Reshaping a minibinder against 6-carboxy-5,6,7,8-tetrahydropterin synthase

The starting design was a helical minibinder of 88 residues. It sat with its third and fourth helices against the strands and loops of its target, bacterial 6-carboxy-5,6,7,8-tetrahydropterin synthase. All the structures and effects that follow were computed, and none was measured at the bench.

The binder began as: DLEELLALLAKDDEEGMEKFLELLLKYVKEDKISREEFRQLTSAFMKFAFKFFDKNYDSDDEEKFDKFWKYIAEKFNKIIDLFEKLNQ

The target sequence was: MAQRFVLKTLLDFASAHSLRGYPGDCAKLHGHNWKIEVQVRGEKLNEIGMVIDFKEIKRHAKEVIKELDHSFLNDHEHFQEVNPTAENIAVYLFDEINKRISTDAVAMHSITVWENDRNCVTYSND

Here is the predicted structure of the unmutated complex.
């Protein structure tokens, strides 16, 4: 039986956004304290018994999140092309973090984006 | 007009922010702001708002962030609503 480990770490950032072309109060300008669950997977343990150090996951994730933190997301190059919805934020974070962490042994599993304490989106690429 | 509005944000204080919002609303009512100008002013105002928050508050204080941003959003969304109504 093949084993699989899924490592999860939590990060956050604050930003403002609006959703172009969407009617209603939720589409208007507002701020969020975003909670991000970064999940990384692997099937093999290294010599000390880890898939990857959580500090390395956090370091790579923080490099990506730094671009979005305390900013108006609609001004970000990527979000000028697509609305900064929780879904599109999740896809962006997944792809950008995966570029940094991916190896033969380690890959992104999923990103979960919480826009508040009740609503979240999880993106995975299978 | 654009330079005057941007100069108010450059003061980097609450008085400048309030005058910016007041004058922007006036110019929107008078149909003096193009859609591109409004986009630029929105971007500039958002940069100001985050800078102002970081200067005056603990950036890790979620409760003050939520309160500040609720205040900002209430003020600026009224201007957005009027702009879109007049320029649809």
């Amino acid at each position: 039986m093949a084993q699989r480990f899924v490592l999860k770490t939590l990060l956050d950032f604050a930003s403002a956004h609006s959703l172009r072309g969407y009617p209603g109060d939720c589409a208007k300008l507002h701020g969020h304290n975003w909670k991000i669950e970064v999940q990384v997977r692997g099937e093999k343990l290294n010599e000390i018994g880890m898939v990857i150090d959580f500090k390395e996951i956090k370091r790579h994730a923080k490099e990506v999140i730094k671009e979005l933190d305390h900013s108006f997301l609609n001004d970000h190059e990527h979000f000028q092309e697509v609305n900064p919805t929780a879904e599109n934020i999740a896809v962006y974070l997944f792809d950008e973090i995966n570029k940094r962490i991916s190896t033969d042994a380690v890959a992104m599993h999923s990103i979960t984006v919480w826009e508040n304490d009740r609503n979240c989106v999880t993106y995975s690429n299978d | 007009d654009l330079e005057e509005l941007l100069a108010l944000l450059a003061k980097d204080d609450e008085e400048g922010m309030e005058k910016f919002l007041e004058l922007l609303l006036k110019y929107v009512k008078e149909d003096k702001i193009s859609r591109e100008e409004f986009r630029q002013l929105t971007s500039a105002f958002m940069k100001f708002a985050f800078k102002f928050f970081d200067k005056n508050y603990d950036s890790d204080d979620e409760e003050k962030f939520d309160k500040f941003w609720k205040y900002i959003a209430e003020k600026f969304n009224k201007i957005i609503d009027l702009f879109e109504k007049l320029n649809q």

On the binder's third helix, Thr42 and Met46 leaned on target Phe72, Phe50 covered the target's Ser15, Ala16, His70 and Ser71, and Ser43 and Asp54 hydrogen-bonded to target Asp75 and His70, respectively. On the fourth helix, Phe65 and Trp69 lay across the target's strands, Phe76 and Asn77 met target Leu29, and Glu62 and Asp81 formed salt bridges with target Lys35 and Lys28, respectively. Every mutation was made in the binder.

As far as binding the target went, p.Ala73Phe was predicted to be neutral. Ala73, on the fourth helix, had only grazed target Leu29, whereas the new ring reached the target's Ala16, Leu29, His30 and Gly31. Meanwhile binder Trp69 left target Ala16 and binder Glu62 lost its salt bridge, so gains and losses may have cancelled. The starting design stayed.

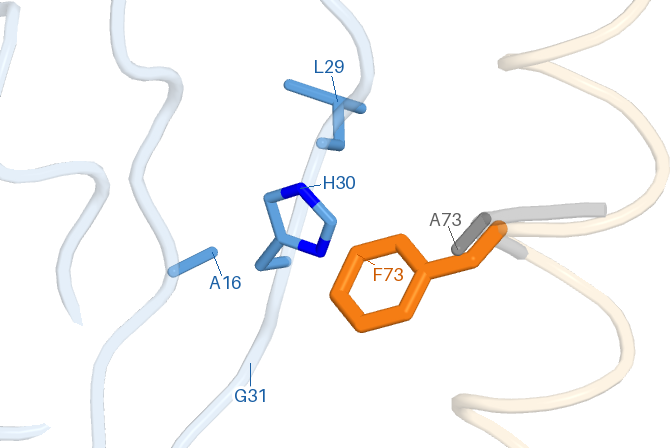
Here is p.Ala73Phe, with the old side chain in gray, the new one in orange, and target Ala16, Leu29, His30 and Gly31 in blue. These views use one predicted model apiece and draw its polar contacts as dashes; only those that persist from model to model count as bonds in the text.

Predicted affinity after p.Thr42Glu stood about level with that of the starting design. The glutamate, on the third helix, kept threonine's contact with target Phe72 and added a salt bridge to target Arg20. Surface ion pairs often repay little more than the cost of shedding water, which may have applied here. The mutation was set aside.

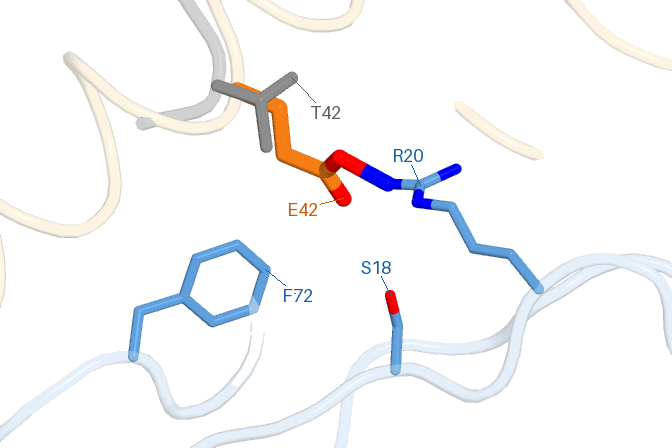
This is p.Thr42Glu beside target Ser18, Arg20 and Phe72.

Next to the starting design, the p.Met46Val + p.Asp66Gly mutant was predicted to bind better. Met46 had rested on target Leu29 and Phe72, and valine kept both while adding target Ala16 and Ser71. Glycine at 66, on the fourth helix, gave up a hydrogen bond to target Asn33, and elsewhere binder Arg39 gained a salt bridge with target Asp75. A compact branched side chain may suit that nonpolar patch, though neither mutation was tested alone. Both were carried forward.

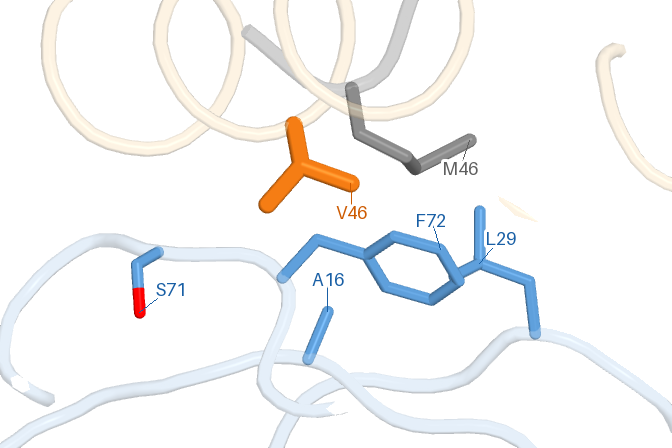
Target Ala16, Leu29, Ser71 and Phe72 are drawn around p.Met46Val.

Relative to the best design so far, p.Glu62Lys made the modelled interaction neither stronger nor weaker. Glu62, on the fourth helix, had been hydrogen-bonded to target Asn33, and lysine merely brushed that residue and target Asp12. The salt bridge to target Lys35 was already gone, so perhaps reversing the charge had little to break. Glutamate stayed.

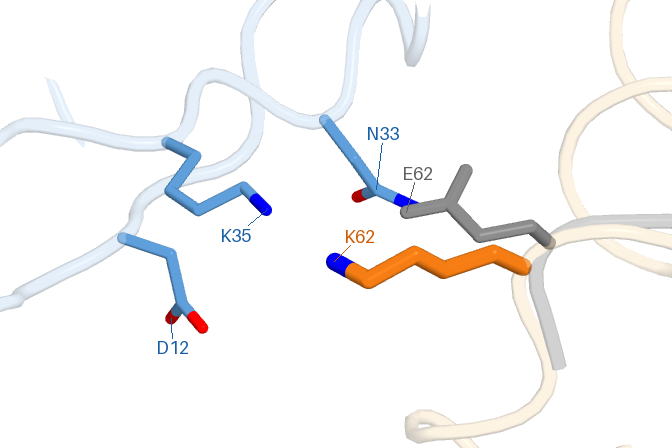
This view shows p.Glu62Lys with target Asp12, Asn33 and Lys35.

Note that p.Asp13Thr + p.Ala73Phe was expected to weaken the complex. Binder position 13, in a loop, made no lasting contact before or after. This time Phe73 engaged only target Leu29, and binder Ser43 lost its hydrogen bond to target Asp75. The ring may have seated poorly, but an indirect effect of the loop mutation could not be excluded. Neither was kept.

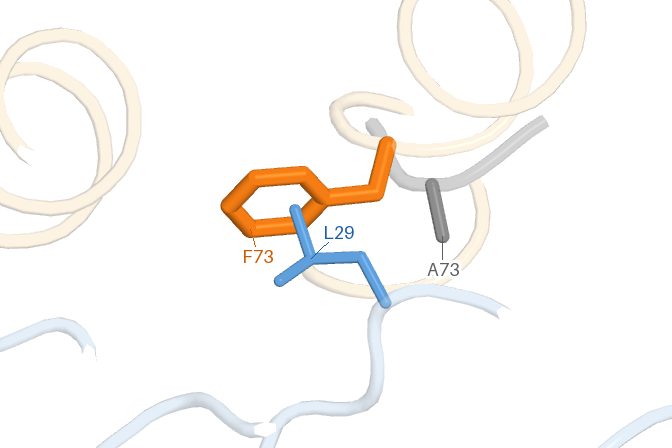
Here p.Ala73Phe appears next to target Leu29.

After p.Arg39Leu + p.Phe45Tyr + p.Ile80Leu, the binder showed a predicted gain in affinity over the best design so far. On the third helix, Leu39 exchanged arginine's salt bridge for packing against the target's Phe72, Asn74 and Asp75, and Tyr45 reached target Leu29, where phenylalanine had made no stable contact. On the fourth helix, Leu80 only skimmed target Ala27 through Leu29, although isoleucine had rested on Leu29. Broader packing by the third helix was a plausible reason, but the credit belonged to the set, and all three went forward.

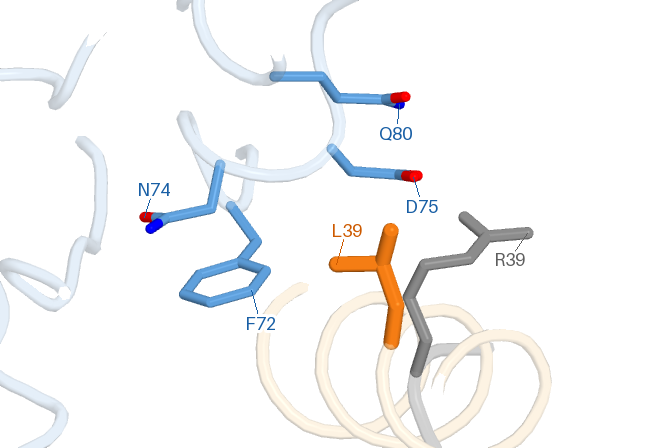
This is p.Arg39Leu among target Phe72, Asn74, Asp75 and Gln80.

For binding the target, p.Ala73Phe alone on this new background was predicted to be severely detrimental. The ring spread over the target's Ala16, Leu29 and His30, while binder Trp69 lost target Ala16 and Leu29, and binder Phe65 lost target Gly31. Positions 69 and 73 are a helical turn apart, so two large rings may have competed for one surface. Since the same mutation had been neutral at the start, its cost evidently depended on the surroundings. Alanine remained.

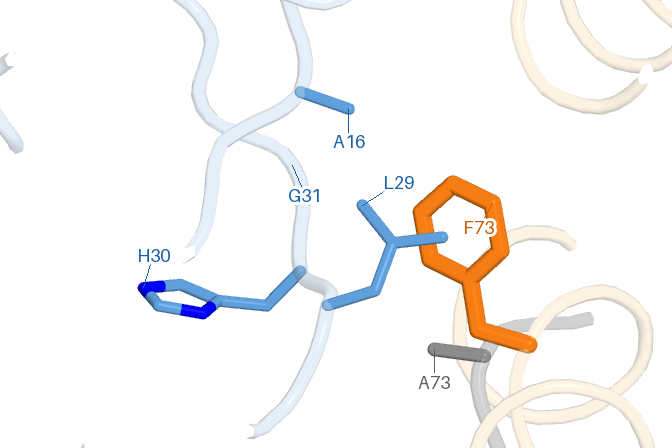
Target Ala16, Leu29, His30 and Gly31 are shown with p.Ala73Phe.

Computed affinity after p.Thr42Lys fell below that of the best design so far. Lysine kept target Phe72, reached target Leu29, and hydrogen-bonded to target Ser18 and the backbone of target Ala27. However, binder Leu39 came away from target Phe72 and Asp75. That loss, or a positive charge near target Arg20, may have outweighed the new bonds, and the mutant was dropped.

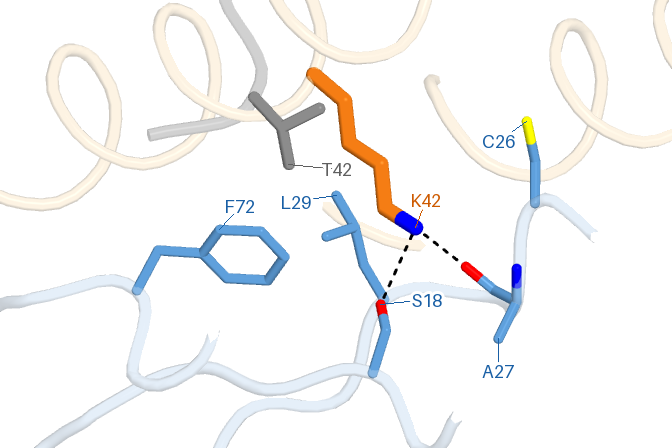
Here is p.Thr42Lys with target Ser18, Cys26, Ala27, Leu29 and Phe72.

Compared with the best design so far, the p.Val46Gln mutant was predicted to bind far worse. Valine had nestled among the target's Ala16, Leu29, Ser71 and Phe72. With glutamine, the binder could not be placed reliably, so there were no new contacts to read. A longer, polar amide was probably ill suited to such a greasy spot. Valine was retained.

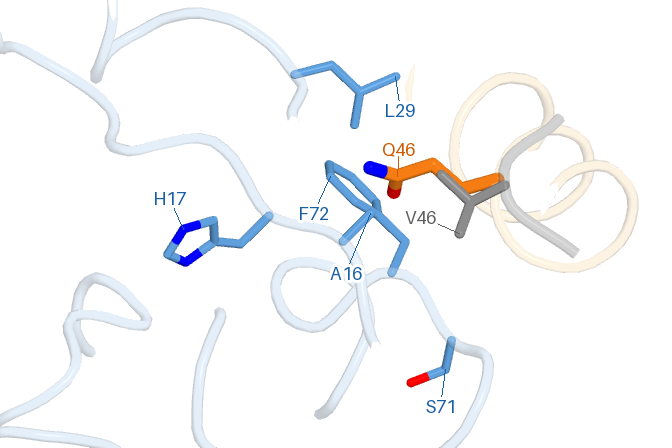
The p.Val46Gln mutant is laid onto the earlier design's pose, beside target Ala16, His17, Leu29, Ser71 and Phe72.

Relative to the best design so far, p.Phe50His made the predicted interaction weaker. Both rings lay against the target's Ala14, Ser15 and His70, and elsewhere binder Phe65 lost target Gly31, so the contacts explained little. Histidine is smaller and more polar, and may have gained less from being buried there. Phenylalanine stayed.

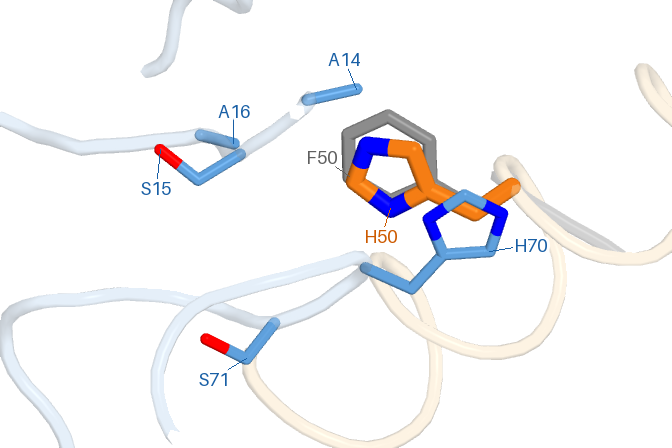
This view shows p.Phe50His with target Ala14, Ser15, Ala16, His70 and Ser71.

Note that p.Ala73Tyr was expected to loosen the complex. Where alanine had hardly reached the target, tyrosine covered its Ala16 and Leu29 through Gly31, and hydrogen-bonded to the Gly31 backbone. Yet binder Phe65 and Trp69 lost the same contacts as with phenylalanine on this background, again suggesting crowding. The hydrogen bond may have softened the penalty, but the mutation was not kept.

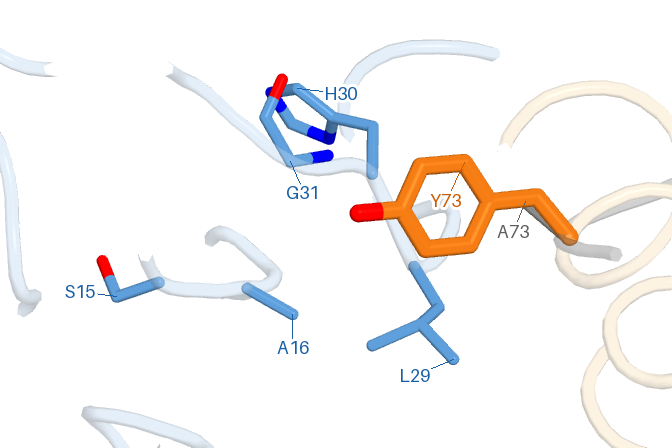
Here p.Ala73Tyr is drawn with target Ser15, Ala16, Leu29, His30 and Gly31.

After p.Asp1Gly + p.Tyr27Arg + p.Glu62Lys + p.Ile72Ala, the binder showed a computed loss in affinity relative to the best design so far. Lys62 forfeited the hydrogen bond to target Asn33 and brought a positive charge close to target Lys35. The other positions, at the amino terminus and on the second and fourth helices, had no persistent target contact in either form. Because p.Glu62Lys alone had earlier been neutral, repulsion might not have been the whole story, and the binder's own packing may have suffered. All four were discarded.

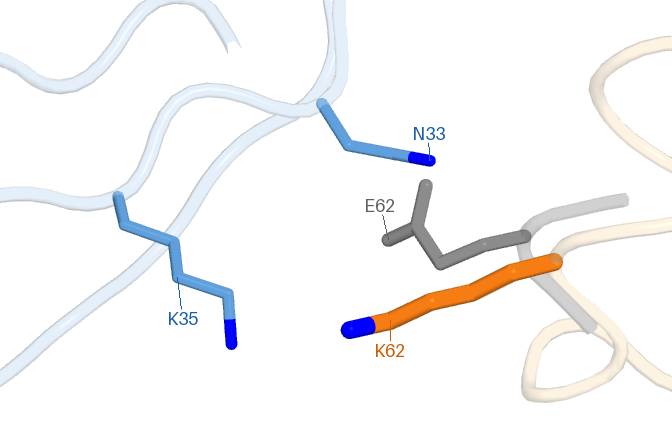
Target Asn33 and Lys35 appear beside p.Glu62Lys.

As far as binding went, p.Ser43His + p.Phe65Tyr + p.Leu80Tyr was predicted to be highly detrimental. Ser43 had hydrogen-bonded to target Asp75, Phe65 had covered target Ala14 and Gly31 through Asn33, and Leu80 had skimmed the loop carrying target Leu29. Each was replaced by something larger, and no trustworthy arrangement of the complex emerged. Excess bulk was a possible cause, though no single mutation could be blamed. None was retained.

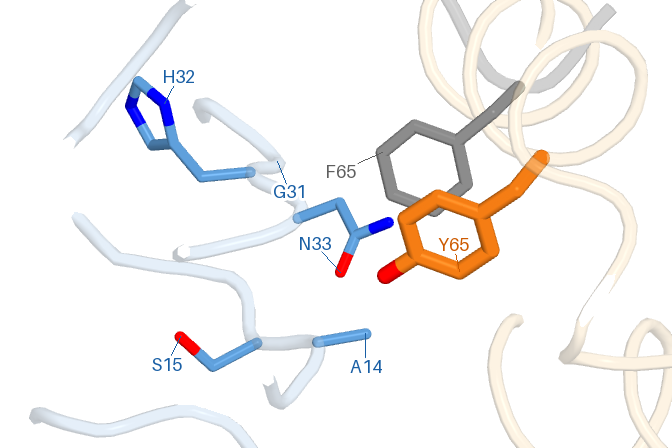
This is p.Phe65Tyr with target Ala14, Ser15, Gly31, His32 and Asn33.

Predicted affinity after p.Glu36Lys + p.Phe65Leu + p.Trp69Met + p.Ala73Phe stood above that of the best design so far. Position 36, on the third helix, made no lasting contact either way, but the fourth helix redistributed its work. Leu65 kept target Ala14 and reached target His70. Met69 settled on the target's Ala14, Gly31 and His32, formerly under Phe65, and Phe73 took the target's Ala16, Leu29 and Gly31, formerly under Trp69. Slimmer neighbours may have made room for the ring at 73, although no mutant isolated that effect. All four were carried forward.

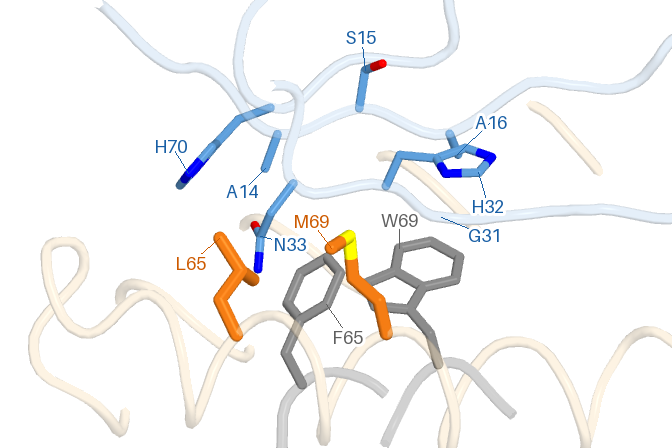
Here are p.Trp69Met and p.Phe65Leu with target Ala14 through Ala16, Gly31 through Asn33, and His70.

Next to the best design so far, the p.Thr42Glu mutant was modelled as binding better. Threonine had touched target Leu29 and Phe72, and glutamate kept only Phe72. Around it, binder Ser43, Phe50 and Phe76 gained contact with target Phe72, Ala16 and Leu29, respectively. The salt bridge to target Arg20, seen when this mutation was neutral, did not appear here, so the benefit may have come from how the neighbours settled. Glu42 was adopted.

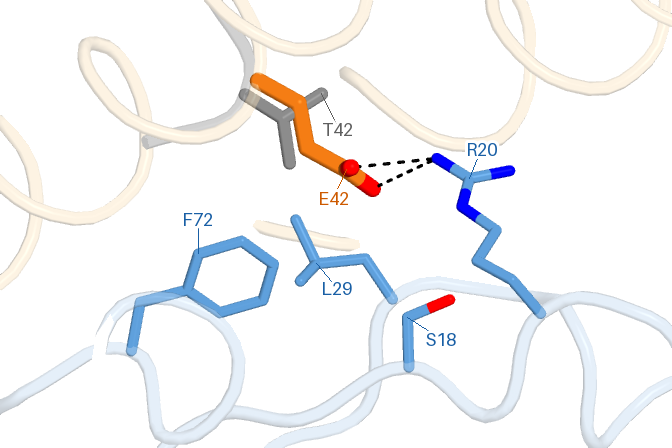
Target Ser18, Arg20, Leu29 and Phe72 are drawn around p.Thr42Glu.

Relative to the best design so far, p.Arg35Leu left the predicted interaction about as strong as before. Arg35, on the third helix, had no stable partner on the target, and leucine made only glancing contact with target Cys26, presumably burying too little to matter. Arginine stayed.

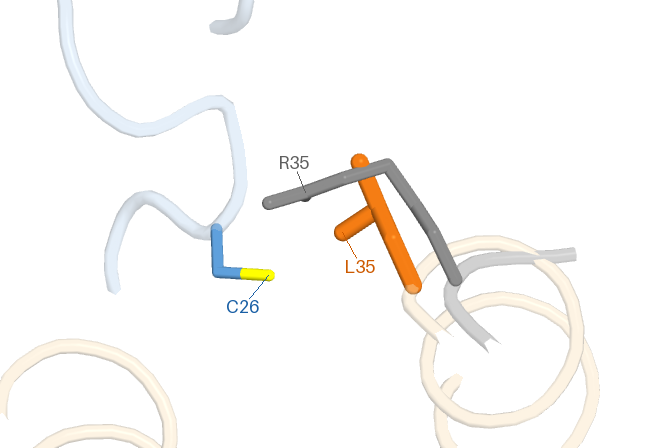
This view shows p.Arg35Leu near target Cys26.

Note that p.Phe76Val was expected to weaken the complex greatly. Valine, on the fourth helix, still touched target Leu29 as phenylalanine had, but binder Glu42 lost target Phe72 and binder Val46 lost target Ala16. With those losses falling on the neighbouring helix, bulk at 76 may have helped to support the wider binding face. The mutant was dropped.

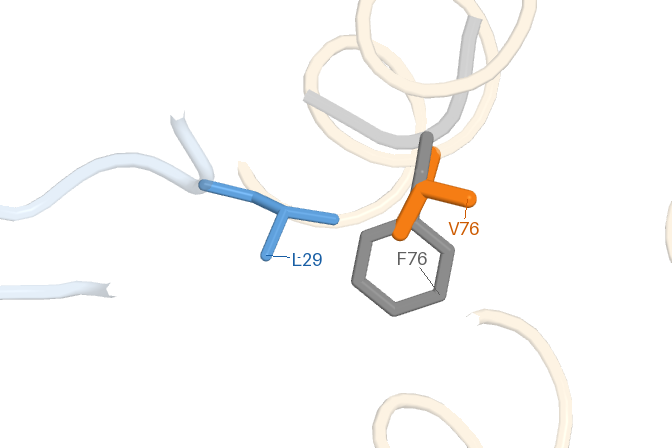
Here is p.Phe76Val beside target Leu29.

After p.Phe76Trp, the binder showed a predicted gain in affinity over the best design so far. Tryptophan also rested on target Leu29, while binder Arg35 reached target Cys26, binder Leu39 met target Gly24 and Cys26, and binder Ser43 left target Phe72. Together with the valine result, this suggested that a large ring here helped seat the third helix against the target's loop. The mutation was kept.

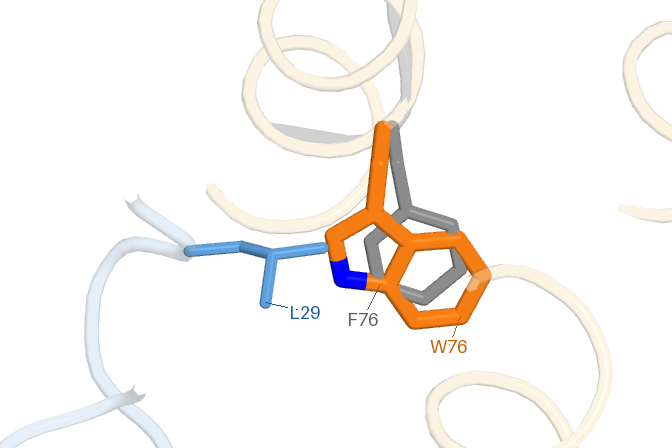
Here is p.Phe76Trp beside target Leu29.

That mutant was the best design overall, predicted to bind far better than the start, with a confidently modelled interface. It carried p.Glu36Lys + p.Arg39Leu + p.Thr42Glu + p.Phe45Tyr + p.Met46Val + p.Phe65Leu + p.Asp66Gly + p.Trp69Met + p.Ala73Phe + p.Phe76Trp + p.Ile80Leu.

Its sequence was: DLEELLALLAKDDEEGMEKFLELLLKYVKEDKISRKEFLQLESAYVKFAFKFFDKNYDSDDEEKLGKFMKYIFEKWNKILDLFEKLNQ

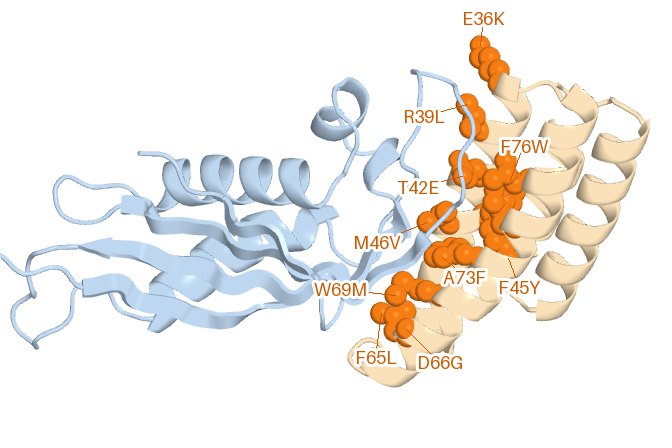
The whole final complex is shown with the target in pale blue, the binder in pale orange, and the side chains that differ from the start as orange spheres.

So what did this target want from a binder? The predictions favored well-fitted nonpolar cover over its Ala14, Ala16, Leu29, Gly31, His70 and Phe72. On the binder, that meant a compact valine at 46, phenylalanine at 50, and a large aromatic at 76, preferably tryptophan. Positions 65, 69 and 73 were best treated as a unit, with a ring at 73 favored only in the company of the slimmer Leu65 and Met69. Around that core, the final model placed binder Leu39 and Leu80 on target Cys26. Binder Arg35, Glu42, Glu62 and Asp81 paired with target Asp25, Arg20, Lys35 and Lys28, in that order, and binder Ser43, Asp54 and Asn77 hydrogen-bonded to target Asp75, His70 and the Leu29 backbone, though most of these polar links were never probed singly.

The predictions argued against polar side chains at binder positions 46 and 50, a small one at 76, lysine at 42, and large rings at both 69 and 73. Above all, they favored judging a new side chain by what happened to its neighbours as well as by the contacts it made itself.